# Tuning a nanobody against an 8-oxo-dGTP diphosphatase

The target is an 8-oxo-dGTP diphosphatase from Planctomycetia, and the binder is a 116-residue nanobody. All structures and binding outcomes here come from computation, and none has been measured.

Target sequence: MKQIAIAVVEHQDRFLIGQRPAGVALAGLWEFPGGKMHATETPEQAAVRECLEETGLVVAAKFRYPDRAHVYAHDAVQLHFVACEPSDPSAVPLAPFRWIARQELSNFEFPAGNRELLAILAQ

Starting nanobody: QVQLVESGGGLVQPGGRLRLSCAASGFTGGPAVTQWYRQSPGTERELVAAIWIKSGNTDYGDSVKGRFTISRDNAKTTVYLEMNSLKPEDTATYYCSAFFLRRQYWGRGTQVTVSS

In silico complex, binder last:
């Protein structure tokens, strides 16, 4: 099972998300920063690393939302959701990532594996 | 005024079974997820099981898969943990936890002891 770390970056009730580009799997869907964990990483370490690589933002891990196992077609993933906050709130994230208000998250389509996380965030 | 109260713990022999209950009150609209954690002295708390209230999806810790089942009543105010084929290593304090309005809440715990 692939181990995926997701950086759920929050500042002032806004979340850092970006739209997947055209021409790739799940094009047009929105995502939090994240990716595959290295064998020696904790979910927190992987989430912080992926966030820096993808968005340029340095973040601190705060706590873990509940993990989720999700089965796509012939691929199974373990999703590790790590609540994070930016170390410098004034830093501008790299495109396509941008800050979206919590109450606006329902206007965006995410991969199915994020459904349960979004239910937590929507409350 | 949110409250989680665990019950059903006790002493049981290896191979036995127990059912834990987590009664929830004050969760207007219901929590997003209810979980069971456990902790033995000198260890960190570990996830045992989770149930996502709207979807009904469940997750289990590797050490309990196939032996434990998490479920909820029709009113969604009580969450259960059915524990079968209990082993000495299942001995721990079991805690109910819930995420509600983006905060995590904990019960006081109930002791489960598996011994001859």

Residues are numbered sequentially along each chain, with no antibody numbering scheme.

The nanobody starts out against the target's C-terminal helix and a neighboring stretch of loop and strand. Its A32 (CDR1), W52 (CDR2) and F99 (CDR3) gather around target I120, with W52 and F99 also covering P66. Binder S55 and N57 hydrogen-bond to target E116, while G30 and L101 use their backbones to hydrogen-bond to target Q123. Salt bridges join binder D59 to target R68, and binder R102 to target E10 and D13. Confusingly, the target has its own R102 close by.

Each design adds mutations to the baseline, the best sequence up to that point, and is compared with it.

## 1. G30T and L101Y

Mutating G30 in CDR1 and L101 in CDR3 is predicted to weaken binding. Both positions lose their backbone hydrogen bonds to target Q123, and tyrosine only grazes the residue that leucine rested against. Binder S55 also lets go of target E116, suggesting a wider shift. The starting design remains the baseline.

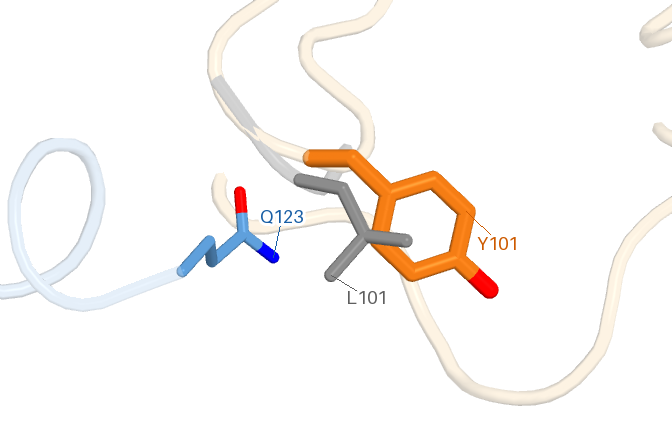
L101Y beside target Q123, with the old side chain in gray, the new one in orange and the target in blue. In every panel, a dashed line is a polar contact in that particular model; the discussion ignores those that don't recur across predictions.

## 2. S55F and T58D

This CDR2 pair is predicted to strengthen binding. Binder position 55 trades a hydrogen bond to target E116 for a ring lying across R115, E116 and A119. Charged residues have greasy stems, which can make a good shelf for phenylalanine.

D58 has no lasting target contact, and some packing by binder Q35, N57 and D59 disappears. The ring is the likelier source of the gain, though it is not tested alone. Both mutations enter the baseline.

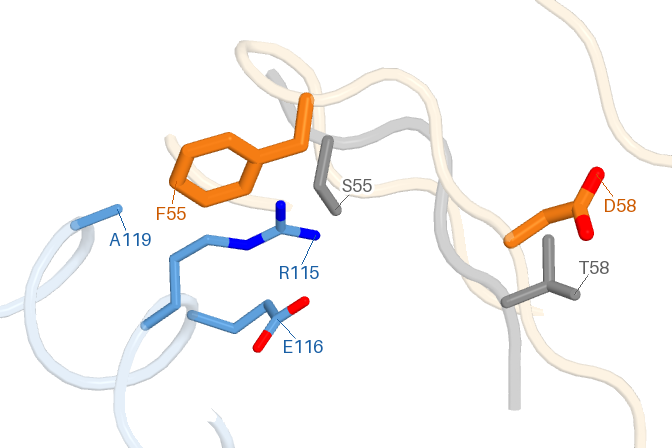
S55F and T58D with target R115, E116 and A119.

## 3. F99W and L101M

Together, these CDR3 mutations are predicted to stabilize the complex. Tryptophan keeps phenylalanine's contacts with target Y65, P66 and I120 and extends to F63, plausibly covering more of this hydrophobic patch. Methionine preserves leucine's packing and backbone hydrogen bond at target Q123, and binder R102 now leans on I120 too. The credit cannot be divided, and both mutations are carried forward.

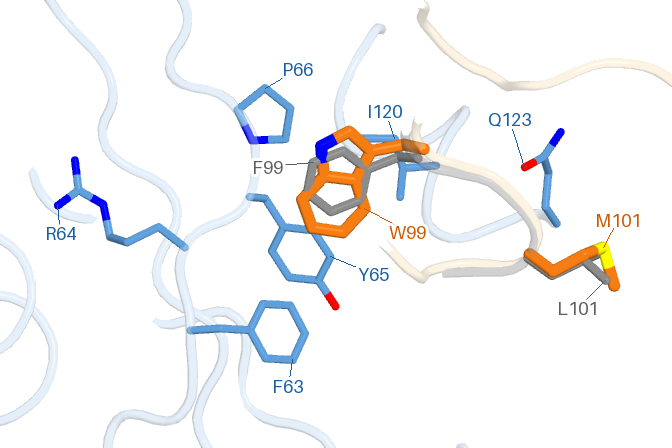
F99W and L101M with target F63, Y65, P66, I120 and Q123.

## 4. F55Y and F100Y

Adding a hydroxyl to each of these binder rings is predicted to destabilize the complex. Y55 still touches target R115 but leaves E116 and A119, and binder N57 loses the baseline's hydrogen bond to R115. Position 100 only brushes target Q123 either way, so a displaced ring at 55 seems the likelier cause. The baseline stands.

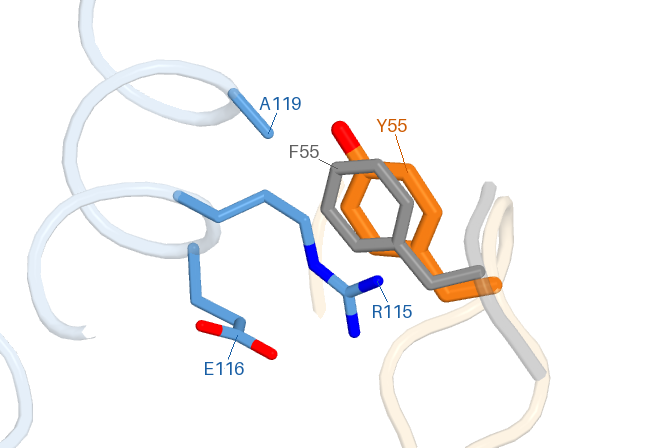
F55Y with target R115, E116 and A119.

## 5. V33I and Q35V

These CDR1 mutations are predicted to weaken binding greatly. The longer I33 gains packing against target P66 and I120, while position 35 gives up only a faint touch on P66. Those contacts do not explain the loss, and neither mutation is kept.

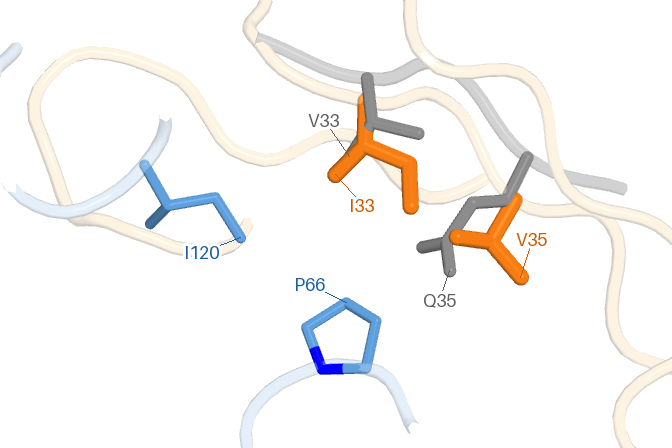
V33I and Q35V with target P66 and I120.

## 6. W99M and R102W

With these changes in CDR3, the complex is predicted to be far less stable, and no reliable binding arrangement emerges. Methionine lacks the broad ring that covered the patch around target Y65, and tryptophan cannot replace arginine's salt bridges to target E10 and D13. Either loss could be responsible, and both mutations are dropped.

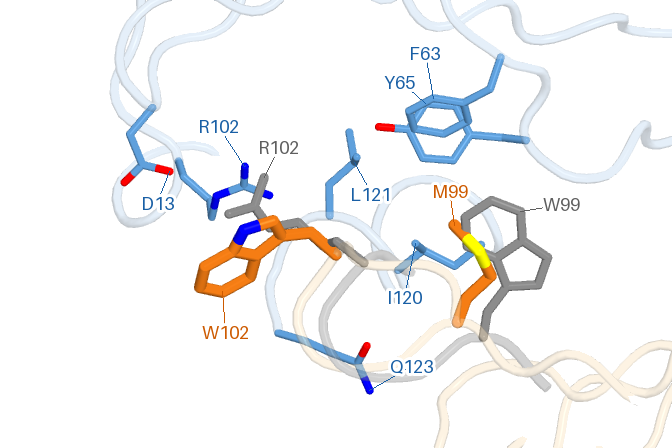
R102W and W99M with target D13, F63, Y65, R102 and I120.

## 7. A32M and W52K

Predicted binding weakens sharply with this CDR1 and CDR2 pair. The nanobody cannot be placed with confidence, leaving only the old contacts to reason from. Methionine may crowd the spot where A32 meets target I120, and lysine puts a charge where W52 covered nonpolar P66 and I120. The baseline is unchanged.

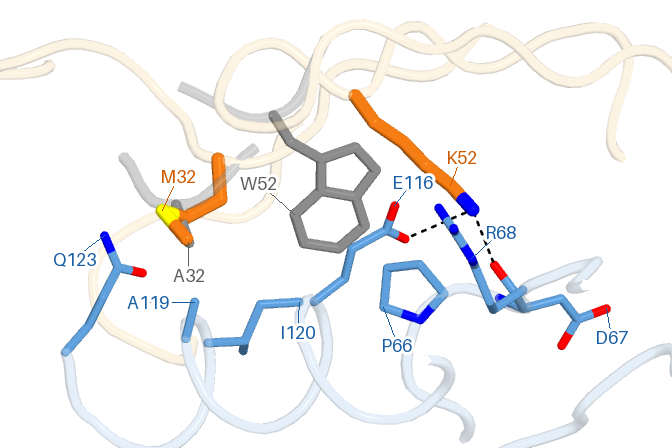
W52K and A32M with target P66, E116, A119 and I120.

## 8. P31L and R102G

Replacing these CDR1 and CDR3 residues is predicted to destabilize the complex severely. Binder position 102 loses its salt bridges to target E10 and D13 and its side-chain packing. A new backbone hydrogen bond to target I120, and contact between binder A32 and target A119, apparently fall short of compensating. Position 31 hardly touches the target either way, though proline may shape its loop. Neither mutation stays.

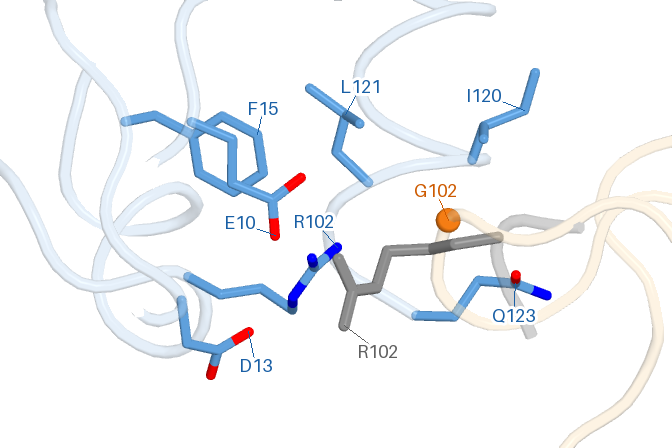
R102G with target E10, D13, R102, I120 and L121.

## 9. G30S and D59S

Serine at these CDR1 and CDR2 positions is predicted to weaken binding. S30 retains the backbone hydrogen bond to target Q123, but short, neutral S59 cannot maintain the salt bridge to target R68. That missing charge pair is the most evident cost, and the baseline stays.

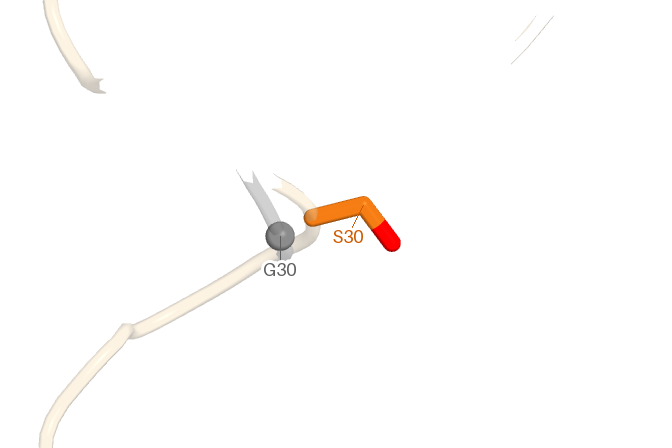
G30S, with no target residue near enough to be drawn.

## 10. G30Y and D59S

This time, binding is predicted to weaken greatly. Again the salt bridge to target R68 goes and the backbone bond to Q123 survives. Only binder position 30 differs from design 9, so tyrosine appears less welcome there than serine, for reasons the contacts do not reveal. The pair is discarded.

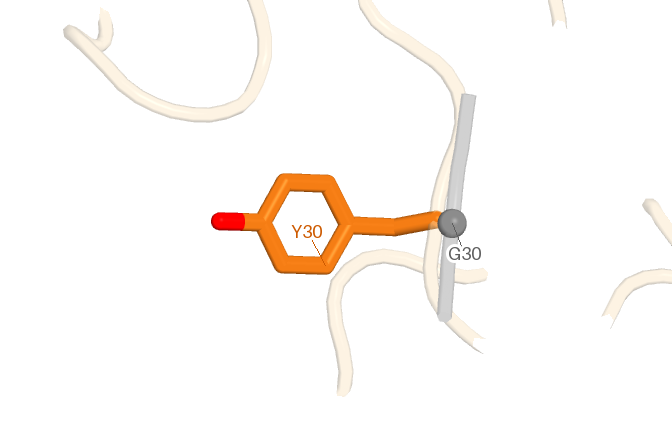
G30Y, with no target residue within drawing range.

## 11. W99L and R102H

This CDR3 combination is predicted to destabilize the complex heavily, and its placement is uncertain. Leucine is hydrophobic but offers the target's F63, Y65 and P66 much less surface than tryptophan. Histidine, shorter than arginine and mostly neutral, is a poor partner for target E10 and D13. The baseline holds.

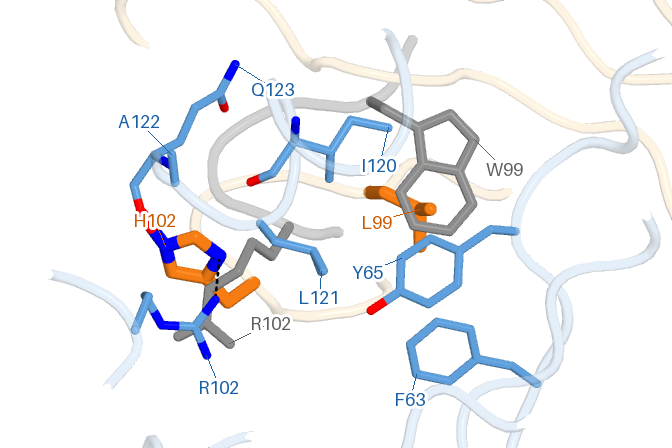
R102H and W99L with target F63, Y65, R102, I120 and L121.

## 12. P31N and M101L

Much weaker binding is predicted for these CDR1 and CDR3 mutations, with no dependable model of the complex. Leucine at 101 made the same contacts with target Q123 as methionine in earlier designs, so suspicion falls on P31N. Proline barely meets the target but may hold CDR1 in shape. That remains an inference, and neither change is adopted.

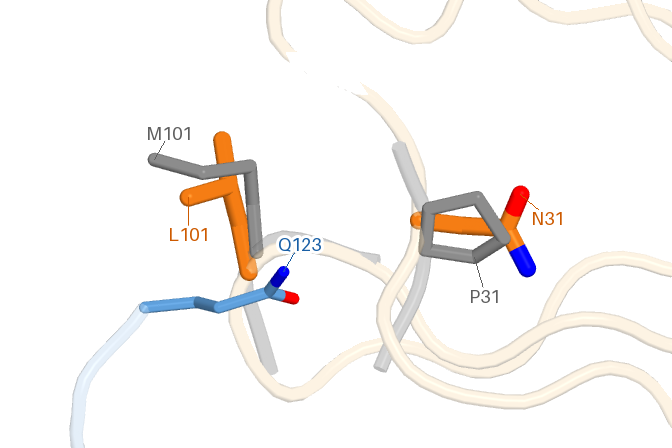
M101L and P31N laid onto the baseline's pose, with target Q123.

## 13. P31G and F55H

Here the mutations, in CDR1 and CDR2, are predicted to destabilize the complex greatly. No trustworthy pose is found. Glycine may loosen a loop that proline restrained, while histidine offers a smaller, more polar ring to the shelf of target R115, E116 and A119. Both are left behind.

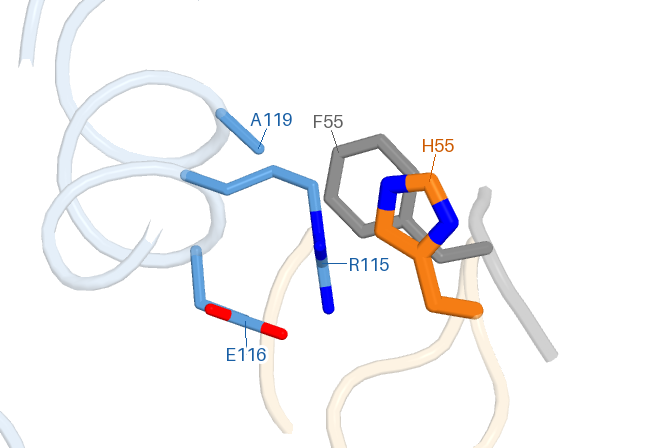
F55H with target R115, E116 and A119.

## 14. G30R and W99E

Introducing these charges into CDR1 and CDR3 is predicted to weaken binding drastically, leaving the pose unresolved. Glutamate would put a charge on the hydrophobic patch of target F63, Y65, P66 and I120, where shedding its water should be costly. Arginine also adds bulk where glycine bonded to target Q123. The baseline remains.

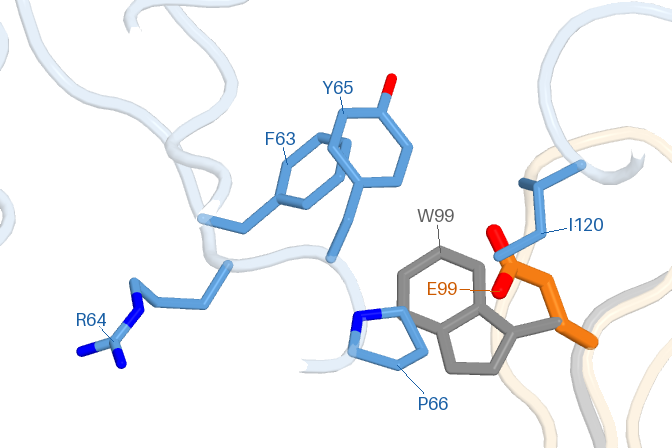
W99E laid onto the baseline's pose, with target F63, Y65, P66 and I120.

## 15. F55Y and R102N

A large loss of stability is predicted for this CDR2 and CDR3 pair. As in design 4, Y55 touches only target R115, and binder N57 loses its bond to that residue. N102 rests against the target's R102 but gives up E10, D13, I120 and L121. The steeper drop than in design 4 suggests that the binder's arginine matters. Neither mutation is retained.

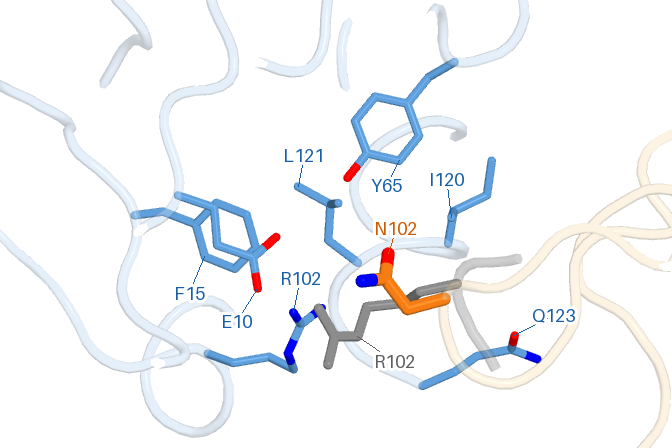
R102N with target E10, R102, I120 and L121.

## 16. W99F and R102H

These CDR3 substitutions are predicted to weaken binding. F99 covers target Y65, P66 and I120 but misses F63, and H102 forms no salt bridges. Binder V33 gains contact with I120, while N57 releases target R115.

The baseline stays, but design 11 makes a useful comparison. It differs only in having leucine at 99 and fares worse, which supports an aromatic ring there.

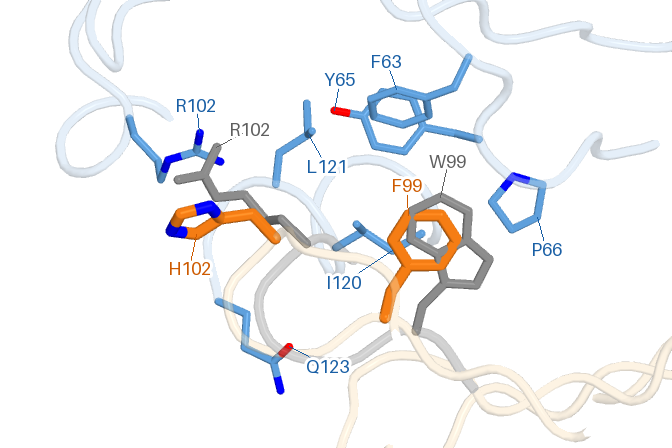
W99F and R102H with target F63, Y65, P66, R102 and I120.

## 17. F55N and N57R

Changing these CDR2 neighbors is predicted to destabilize the complex badly, and no convincing pose results. Asparagine gives up the ring that lay on the target's helix. Arginine replaces a compact hydrogen-bonding partner for target R115 and E116, and may be repelled by R115 and R68. Both are set aside.

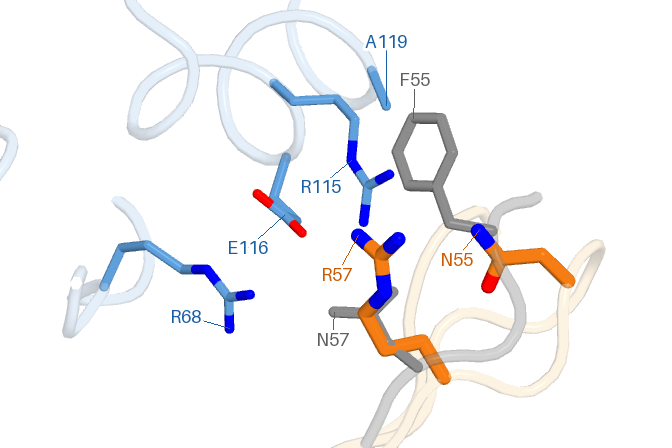
N57R and F55N laid onto the baseline's pose, with target R68, R115, E116 and A119.

## 18. G30A and N57F

Binding is predicted to be far weaker with these CDR1 and CDR2 mutations. A30 keeps the backbone bond to target Q123. F57 settles against target R68 and E116 but cannot make asparagine's hydrogen bonds to R115 and E116, and binder R102 slips off I120. The lost polar contacts are a plausible cause, though G30A may contribute. The baseline is kept.

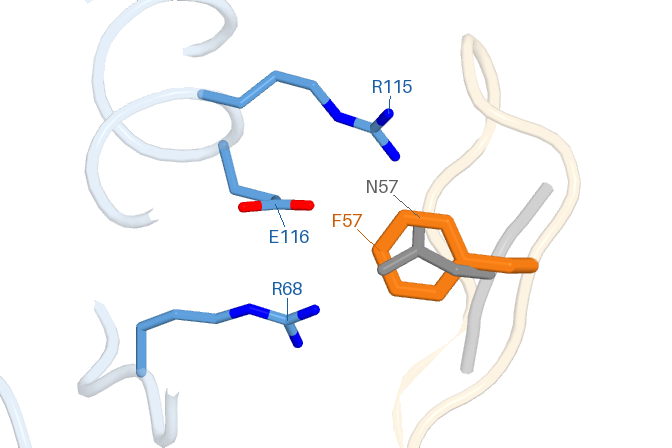
N57F with target R68, R115 and E116.

## What the predictions favor

The best overall is design 3, carrying S55F, T58D, F99W and L101M. Its interface is modelled with confidence, and it is predicted to bind far more strongly than the starting nanobody.

Final nanobody: QVQLVESGGGLVQPGGRLRLSCAASGFTGGPAVTQWYRQSPGTERELVAAIWIKFGNDDYGDSVKGRFTISRDNAKTTVYLEMNSLKPEDTATYYCSAWFMRRQYWGRGTQVTVSS

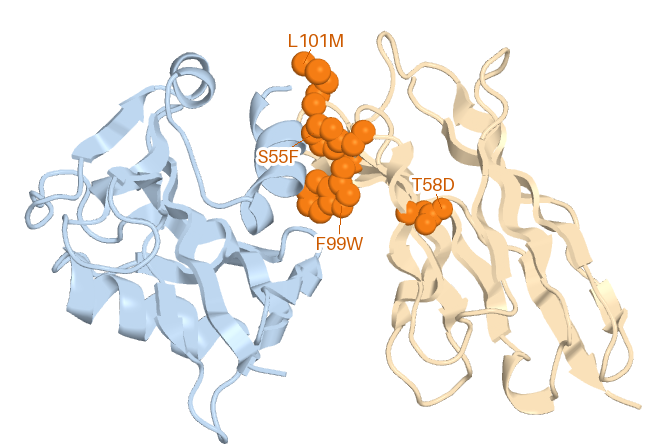
The final complex, with the target in pale blue, the binder in pale orange and the mutated side chains as orange spheres.

Because mutations came in pairs, most single-position preferences are inferences. The predictions favor a hydrophobic center, with binder W99 spanning target F63, Y65, P66 and I120, supported by W52 and a small A32. Phenylalanine at binder 55 suits the shelf of target R115, E116 and A119.

Around that center, they favor matched polar partners: binder N57 for target R115 and E116, D59 for R68, and R102 for E10 and D13, despite the target's nearby arginine. Binder G30 and M101 hold target Q123 through their backbones, and P31 seems worth keeping for loop shape.

Avoid nonaromatic or charged replacements for the central tryptophans, polar groups at 55, bulk at 30 and the loss of salt bridges. Added hydrophobic contact alone, as at 33 or 57, does not guarantee stronger predicted binding.